Biochemist: The target is a DUF3168 domain-containing protein from Eubacteriales: MLSVWNKVNKRMMQKLKTDPDAPYPKLYLTSTDLSGAPTQLPCLYIKSLGEPTTGRDFQNTQCYITSTIELHAYSAASPNGSQTEARKIMDAAGDVMLGMGYELIAGPYPDNREYFRIIARFRRIVGDGDEL

The starting minibinder is: DLVYKAMREKFSFYRRLQKSKNKNEAERVFKEFVETLEKILKKVEETSDDKEDRRYIKELIENGKKFFEKRLEKLN

Here is the predicted structure of the unmutated complex.
């Protein structure tokens, strides 16, 4: 089955945290469902909303999926964090998604609680063999 | 919120620039982006005391120019 979820997670970790010039080496990245506030801040939660099959070509030799990714960028309440920190994380994460050929389909918008949170959704139609 | 509008405009711009087919189209896309962000920046300067909002929008314009210049290198 065609799936890109693991590739998205790896690229996000690479570009935001582990590459030598990554902007957020201390960022907590998770793709595991959060049952509440993240355990570490600042955080980027990378949530797959699904990868349903979108179609196959006439000869059944190519499969397409629609991959939808919801990003949640978190920062601690003042003074330990800020709305600006959450915005900058979302900005950088969005750039990574655009580099993988995704398109913004919702947000970014704030959804603040006792911490700052920003949410956005990105979508791409991906064929078998497409590069991310 | 004007800052989130600016971020949405940046993501739209990056996507439109990636889809551009020639230098003339890319230049038009970039010009529209800058004009839009400068209008947003003026509104932010009139309505907000937050220096970080102004700095962020200025950074979006500068980073957009770098992205635009890299895209031009790939177009004929």
């Amino acid at each position: 089955m065609l799936s890109v979820w693991n590739k998205v997670n790896k690229r996000m970790m690479q570009k935001l945290k582990t590459d030598p010039d990554a902007p957020y080496p201390k960022l907590y990245l998770t793709s595991t469902d959060l049952s509440g506030a993240p355990t570490q801040l600042p955080c980027l939660y990378i949530k797959s909303l699904g990868e349903p099959t979108t179609g196959r070509d006439f000869q059944n030799t190519q499969c397409y999926i629609t991959s939808t990714i919801e990003l949640h960028a978190y920062s601690a309440a003042s003074p330990n964090g800020s709305q600006t920190e959450a915005r900058k994380i979302m900005d950088a994460a969005g750039d990574v998604m655009l580099g993988m050929g995704y398109e913004l389909i919702a947000g970014p918008y704030p959804d603040n609680r006792e911490y700052f949170r920003i949410i956005a959704r990105f979508r791409r139609i991906v064929g078998d063999g497409d590069e991310l | 919120d004007l800052v989130y509008k600016a971020m949405r405009e940046k993501f739209s711009f990056y996507r439109r620039l990636q889809k551009s087919k020639n230098k003339n189209e890319a230049e038009r896309v970039f010009k529209e982006f800058v004009e839009t962000l400068e209008k947003i920046l003026k509104k932010v300067e009139e309505t907000s005391d937050d220096k970080e909002d102004r700095r962020y929008i200025k950074e979006l314009i500068e980073n957009g120019k770098k992205f635009f210049e890299k895209r031009l290198e790939k177009l004929n």

Structural biologist: All structures and binding effects here are computed, and none has been tested experimentally.

Biochemist: Does E35K make the binder stick better to the target?

Structural biologist: No, predicted binding stays roughly where it was. This helix 2 position has no steady target contact with either charge, so the starting design remains the baseline.

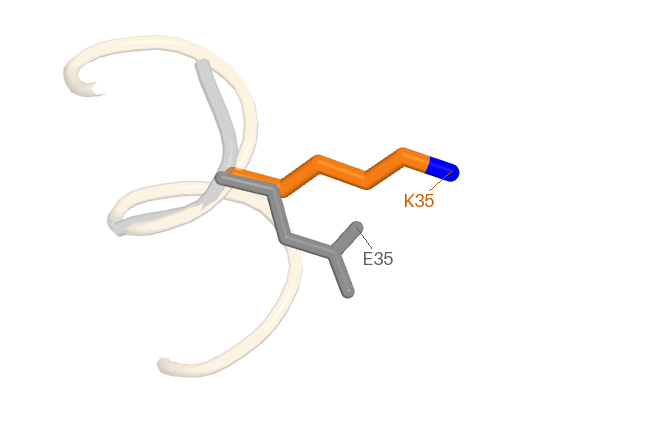
E35K, with no target residue near enough to draw; close-ups show old side chains in gray, new ones in orange and target residues in blue. Only one of the repeated predictions is pictured each time, with dashes for its possible hydrogen bonds; the text follows the consensus of the predictions, so the two can differ.

Biochemist: Does E52D make the association less stable?

Structural biologist: No, modeled stability is about the same. Either acid, on helix 3, only grazes the target's T84 and R87. E52 stays.

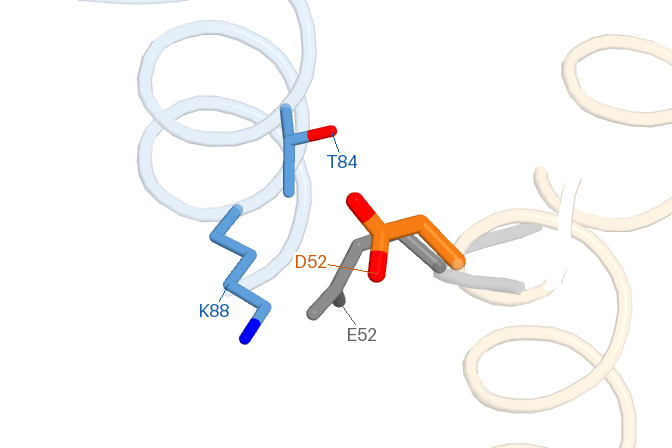
E52D beside the target's T84 and K88.

Biochemist: What's the binding outcome of M7Y?

Structural biologist: A large predicted reduction. M7, on helix 1, rests against the target's R87 and P108. With tyrosine, the binder cannot be placed reliably, perhaps because a rigid ring fits poorly where a flexible chain did.

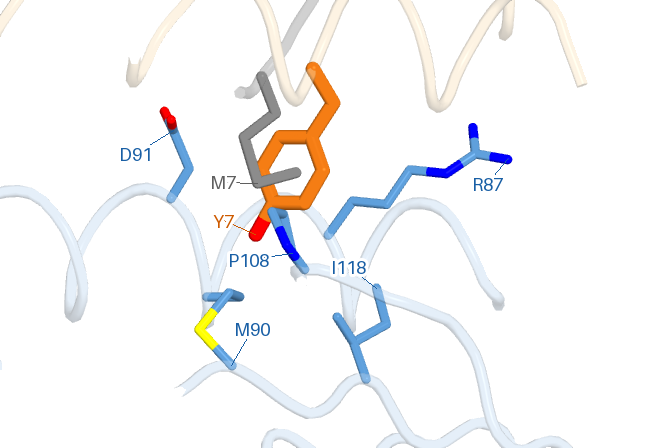
M7Y among the target's R87, M90, D91, P108 and I118.

Biochemist: Does S12R improve the binder's hold?

Structural biologist: Yes, predicted binding improves, and this variant becomes the baseline. Neither residue at this helix 1 position touches the target steadily. Elsewhere, the binder's E52 settles against the target's T84, R55 is no longer near the like-charged target K88, and R8 loses target G107. These shifts don't clearly explain the gain.

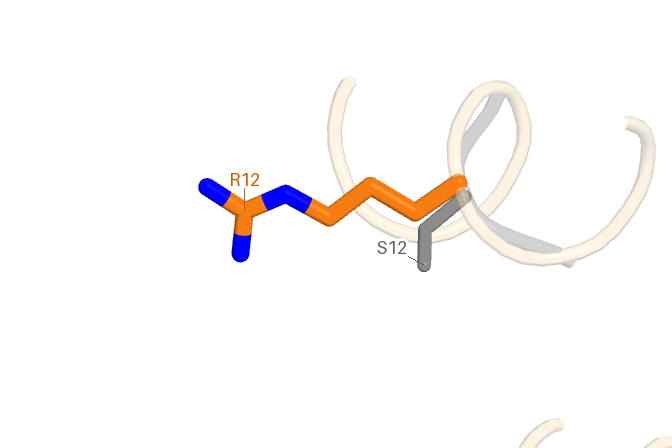
S12R, with no target residue close enough to show.

Biochemist: Does M7D destabilize the complex?

Structural biologist: Yes, the predicted association becomes far less stable. In this baseline, M7 lies against the target's R87, M90, D91 and P108. Aspartate gives no dependable binding arrangement; it probably sacrifices nonpolar contact while bringing negative charge near D91.

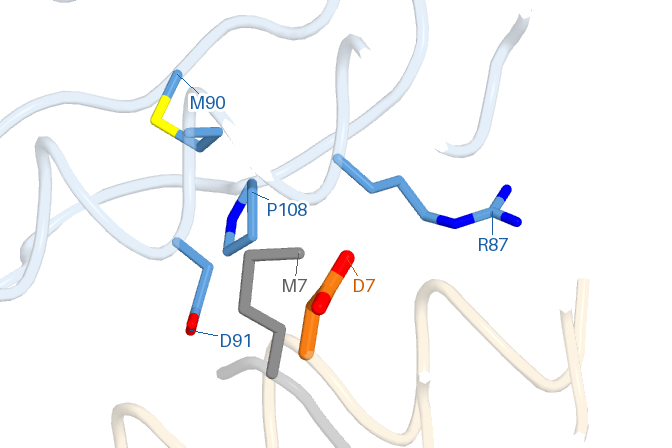
M7D with the target's R87, M90, D91 and P108.

Biochemist: What does R15N do to binding?

Structural biologist: It reduces predicted binding. Asparagine, like arginine at this helix 1 position, touches the target's E103, but the binder's Q18 loses its hydrogen bond to the backbone of target L98. The shorter side chain may cover this patch less well.

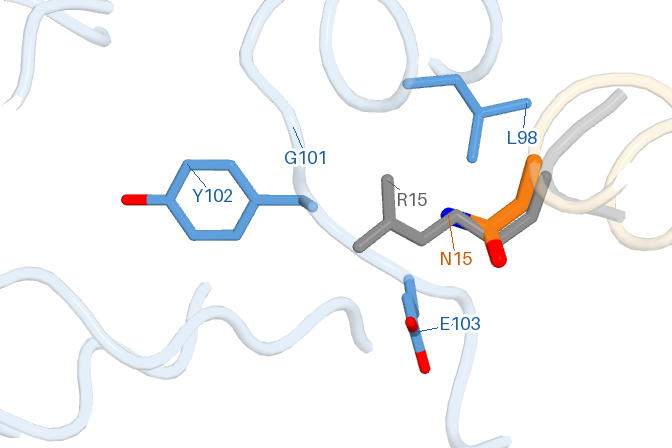
R15N near the target's L98, G101, Y102 and E103.

Biochemist: Does F11Q make the binder stick better?

Structural biologist: No, it makes predicted binding much worse. F11, on helix 1, nestles among the target's D91, G94, L98, L104, P108 and F122. Glutamine keeps only L104, and the binder's Q18 and Y56 lose hydrogen bonds. A polar amide seems a poor filling for this largely nonpolar pocket.

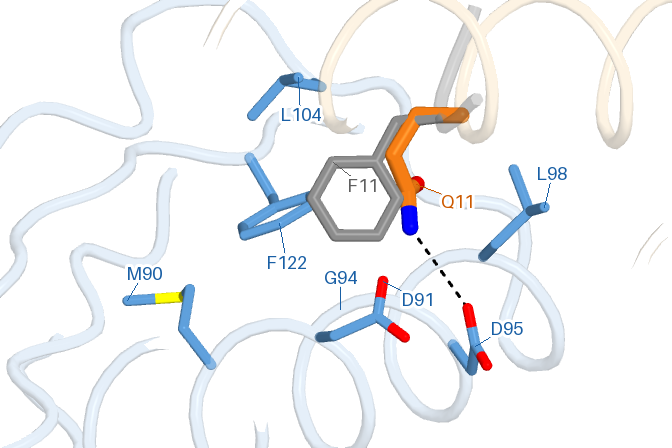
F11Q amid target residues including G94, L98, L104 and F122.

Biochemist: Is the association less stable with M7K?

Structural biologist: Yes, far less in the model, which offers no trustworthy placement. Lysine is long and flexible like methionine, but would bring positive charge near the target's R87 and nonpolar M90 and P108. The site appears to want both flexibility and neutrality, so M7 stays.

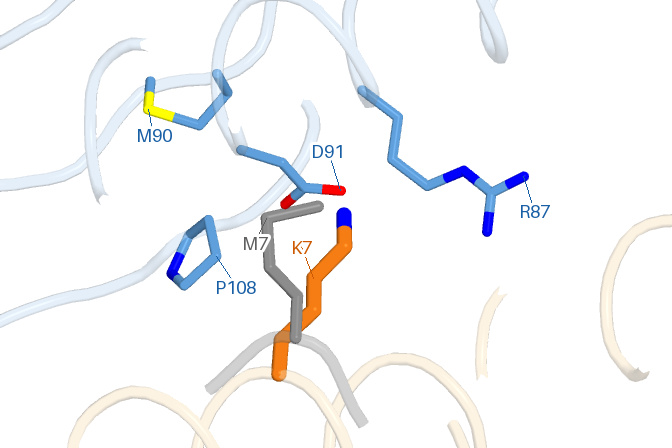
M7K alongside the target's R87, M90, D91 and P108.

Biochemist: What's the outcome of E52D on the baseline carrying R12?

Structural biologist: No meaningful predicted shift. Here E52 touches and hydrogen-bonds to the target's T84, whereas the shorter aspartate just brushes T84 and R87. That bond apparently contributes little, and the baseline stands.

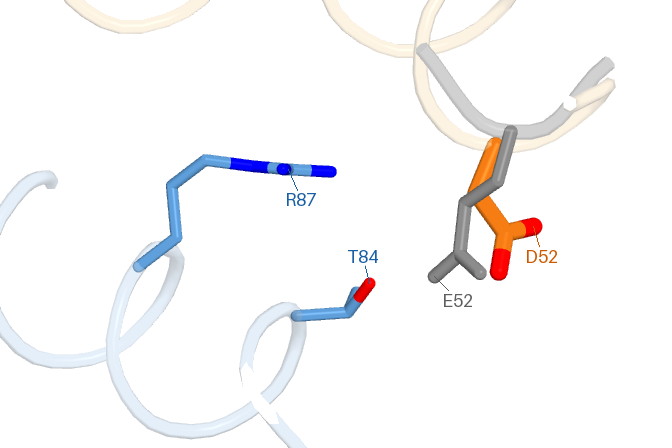
E52D next to the target's T84 and R87.

Biochemist: Does Y56W tighten binding?

Structural biologist: No, predicted binding hardly moves. Y56, on helix 3, touches and hydrogen-bonds to the target's D91. Tryptophan gives up the bond but lies against R87, K88 and D91, possibly an even trade. The swap isn't kept.

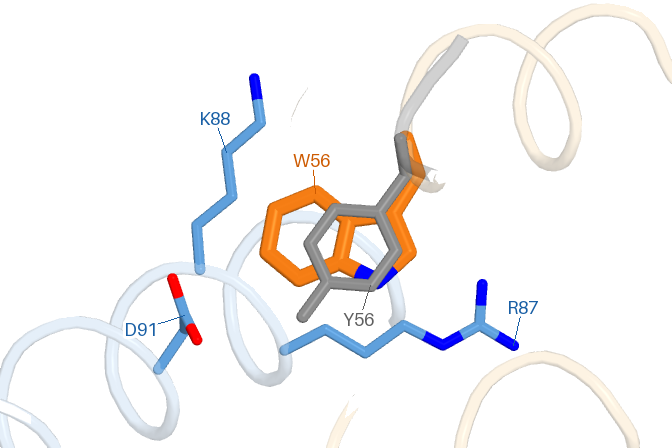
Y56W with the target's R87, K88 and D91.

Biochemist: Does F11Y make the association less stable?

Structural biologist: Yes, much less stable by prediction. Tyrosine keeps the pocket contacts except target D91, and the binder's E59 even gains a salt bridge to target K88, though its R8 and E52 lose contacts. Those changes hardly account for such a drop; burying a hydroxyl among nonpolar groups may be the cost.

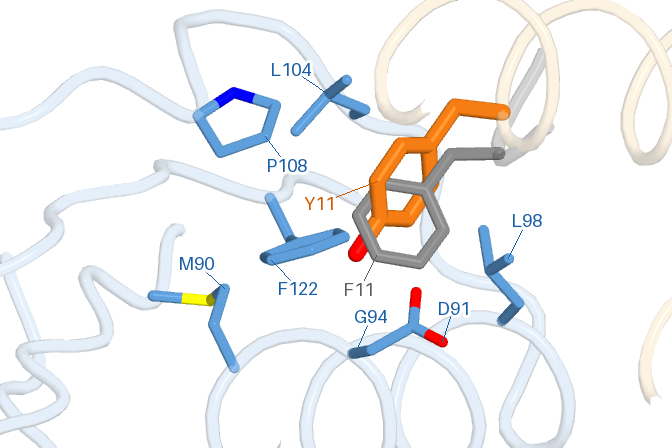
F11Y surrounded by target residues including L98, L104, P108 and F122.

Biochemist: How does F11D affect binding?

Structural biologist: The prediction is a large reduction, with no reliable position for the binder. Aspartate removes the ring that meets the target's L98, L104 and F122, and would likely put a charge where water can scarcely stabilize it.

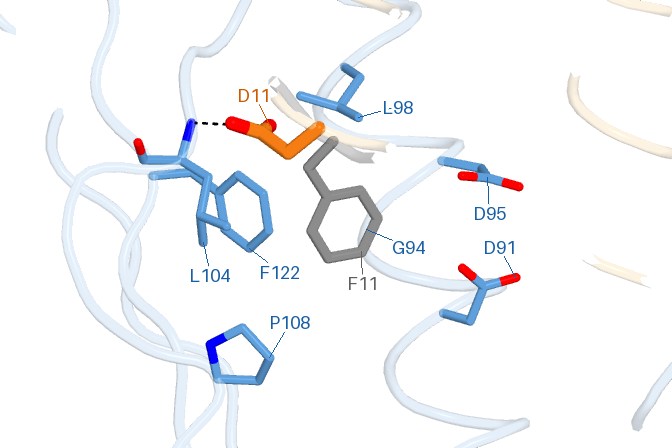
F11D among target residues including D91, L98, L104 and F122.

Biochemist: Does E27R help the binder stick?

Structural biologist: No, expected binding is about the same. Neither side chain at this helix 2 position makes lasting contact with the target. The baseline keeps E27.

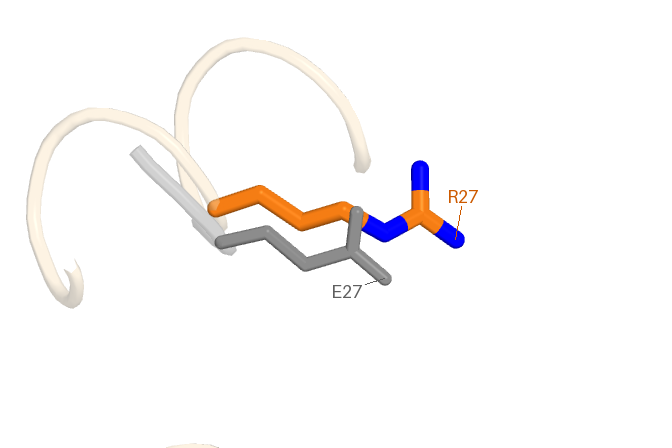
E27R, with no target residue within drawing range.

Biochemist: Does R15Y weaken the association?

Structural biologist: No, the modeled association becomes more stable, making this the new baseline. Tyrosine retains the target's E103 and adds Y102, so broader coverage by the ring plausibly helps. The binder's Q18 loses its backbone hydrogen bond, as it does with R15N, so that loss alone cannot decide the outcome.

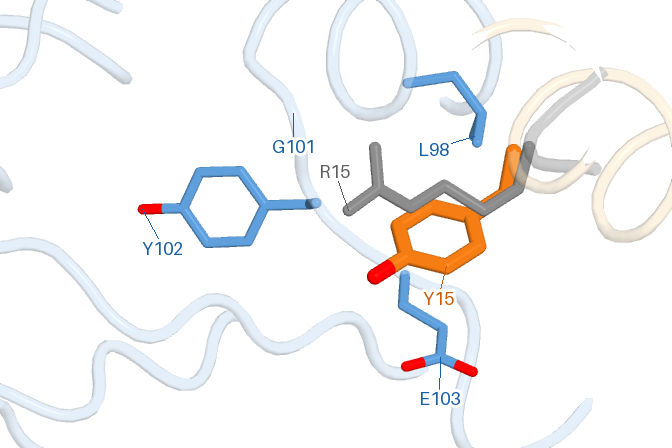
R15Y beside the target's L98, G101, Y102 and E103.

Biochemist: What's the binding outcome of F11I?

Structural biologist: A large computed reduction. Isoleucine still reaches the target's L98, L104, P108 and F122, but loses D91 and G94, and the binder's M7 also loses D91. Being nonpolar is apparently insufficient: the pocket seems to need phenylalanine's flat shape and reach. F11 stays.

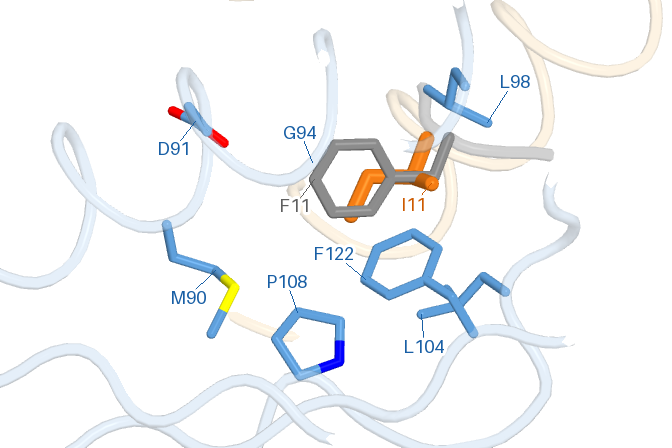
F11I with target residues including D91, G94, L98 and F122.

Biochemist: Does Y56F make the binder stick better?

Structural biologist: Yes, it improves predicted binding and joins the baseline. Tyrosine touches the target's R87 and D91, hydrogen-bonding to the latter; phenylalanine leaves D91 and rests on R87 and K88. The binder's Y4 also gains a hydrogen bond to R87. Since tryptophan reaches both basic residues without a benefit, the smaller ring may simply fit their long side chains better.

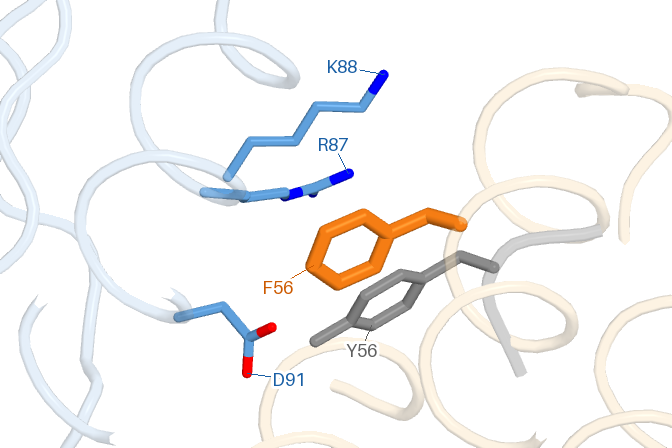
Y56F near the target's R87, K88 and D91.

Biochemist: Does N24K make the association less stable?

Structural biologist: No, predicted stability is essentially unchanged. Neither residue at this helix 2 position engages the target steadily, and N24 stays.

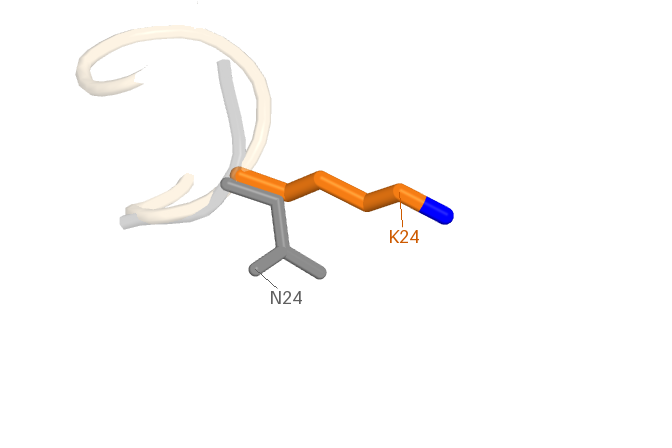
N24K, with no target residue nearby to draw.

Biochemist: Which design comes out best overall?

Structural biologist: The one carrying S12R, R15Y and Y56F. It is predicted to bind far better than the start, with a confidently modeled interface. Its sequence is: DLVYKAMREKFRFYYRLQKSKNKNEAERVFKEFVETLEKILKKVEETSDDKEDRRFIKELIENGKKFFEKRLEKLN

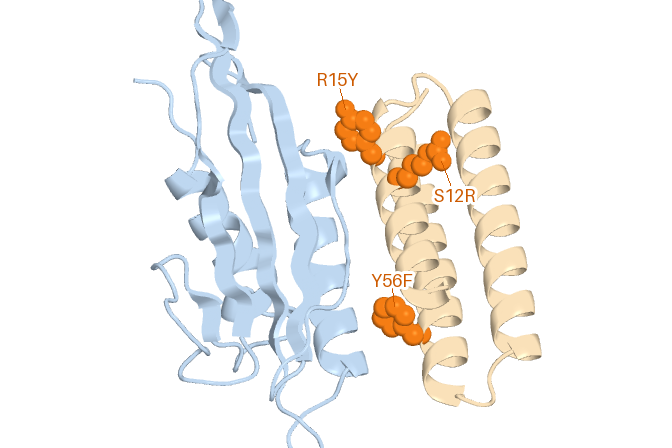
The final complex, with the target pale blue, the binder pale orange and side chains that differ from the start as orange spheres.

Biochemist: What does this target want from a binder?

Structural biologist: The predictions favor an interface carried mainly by helix 1. It needs phenylalanine at 11, in the pocket lined by the target's G94, L98, L104, P108 and F122, and flexible, uncharged methionine at 7, against R87, M90, D91 and P108. Tyrosine is preferred at 15, covering the target's L98, Y102 and E103, and phenylalanine at 56 on helix 3, against R87 and K88. Arginine at 12 is favored for unclear reasons.

Around these, the binder's Y4 hydrogen-bonds to the target's Q83 and R87, and Q18 regains its bond to the L98 backbone in the final model. Salt bridges join binder K10 to target D91 and D95, binder D53 to target R87, and binder E59 to target K88, though no variant swaps these supporting residues.

The models argue against charge or an aromatic ring at 7, polar groups or a smaller branched chain at 11, and a short amide at 15. Shortening the acid at 52, or adding positive charge at 24, 27 or 35, makes little predicted difference.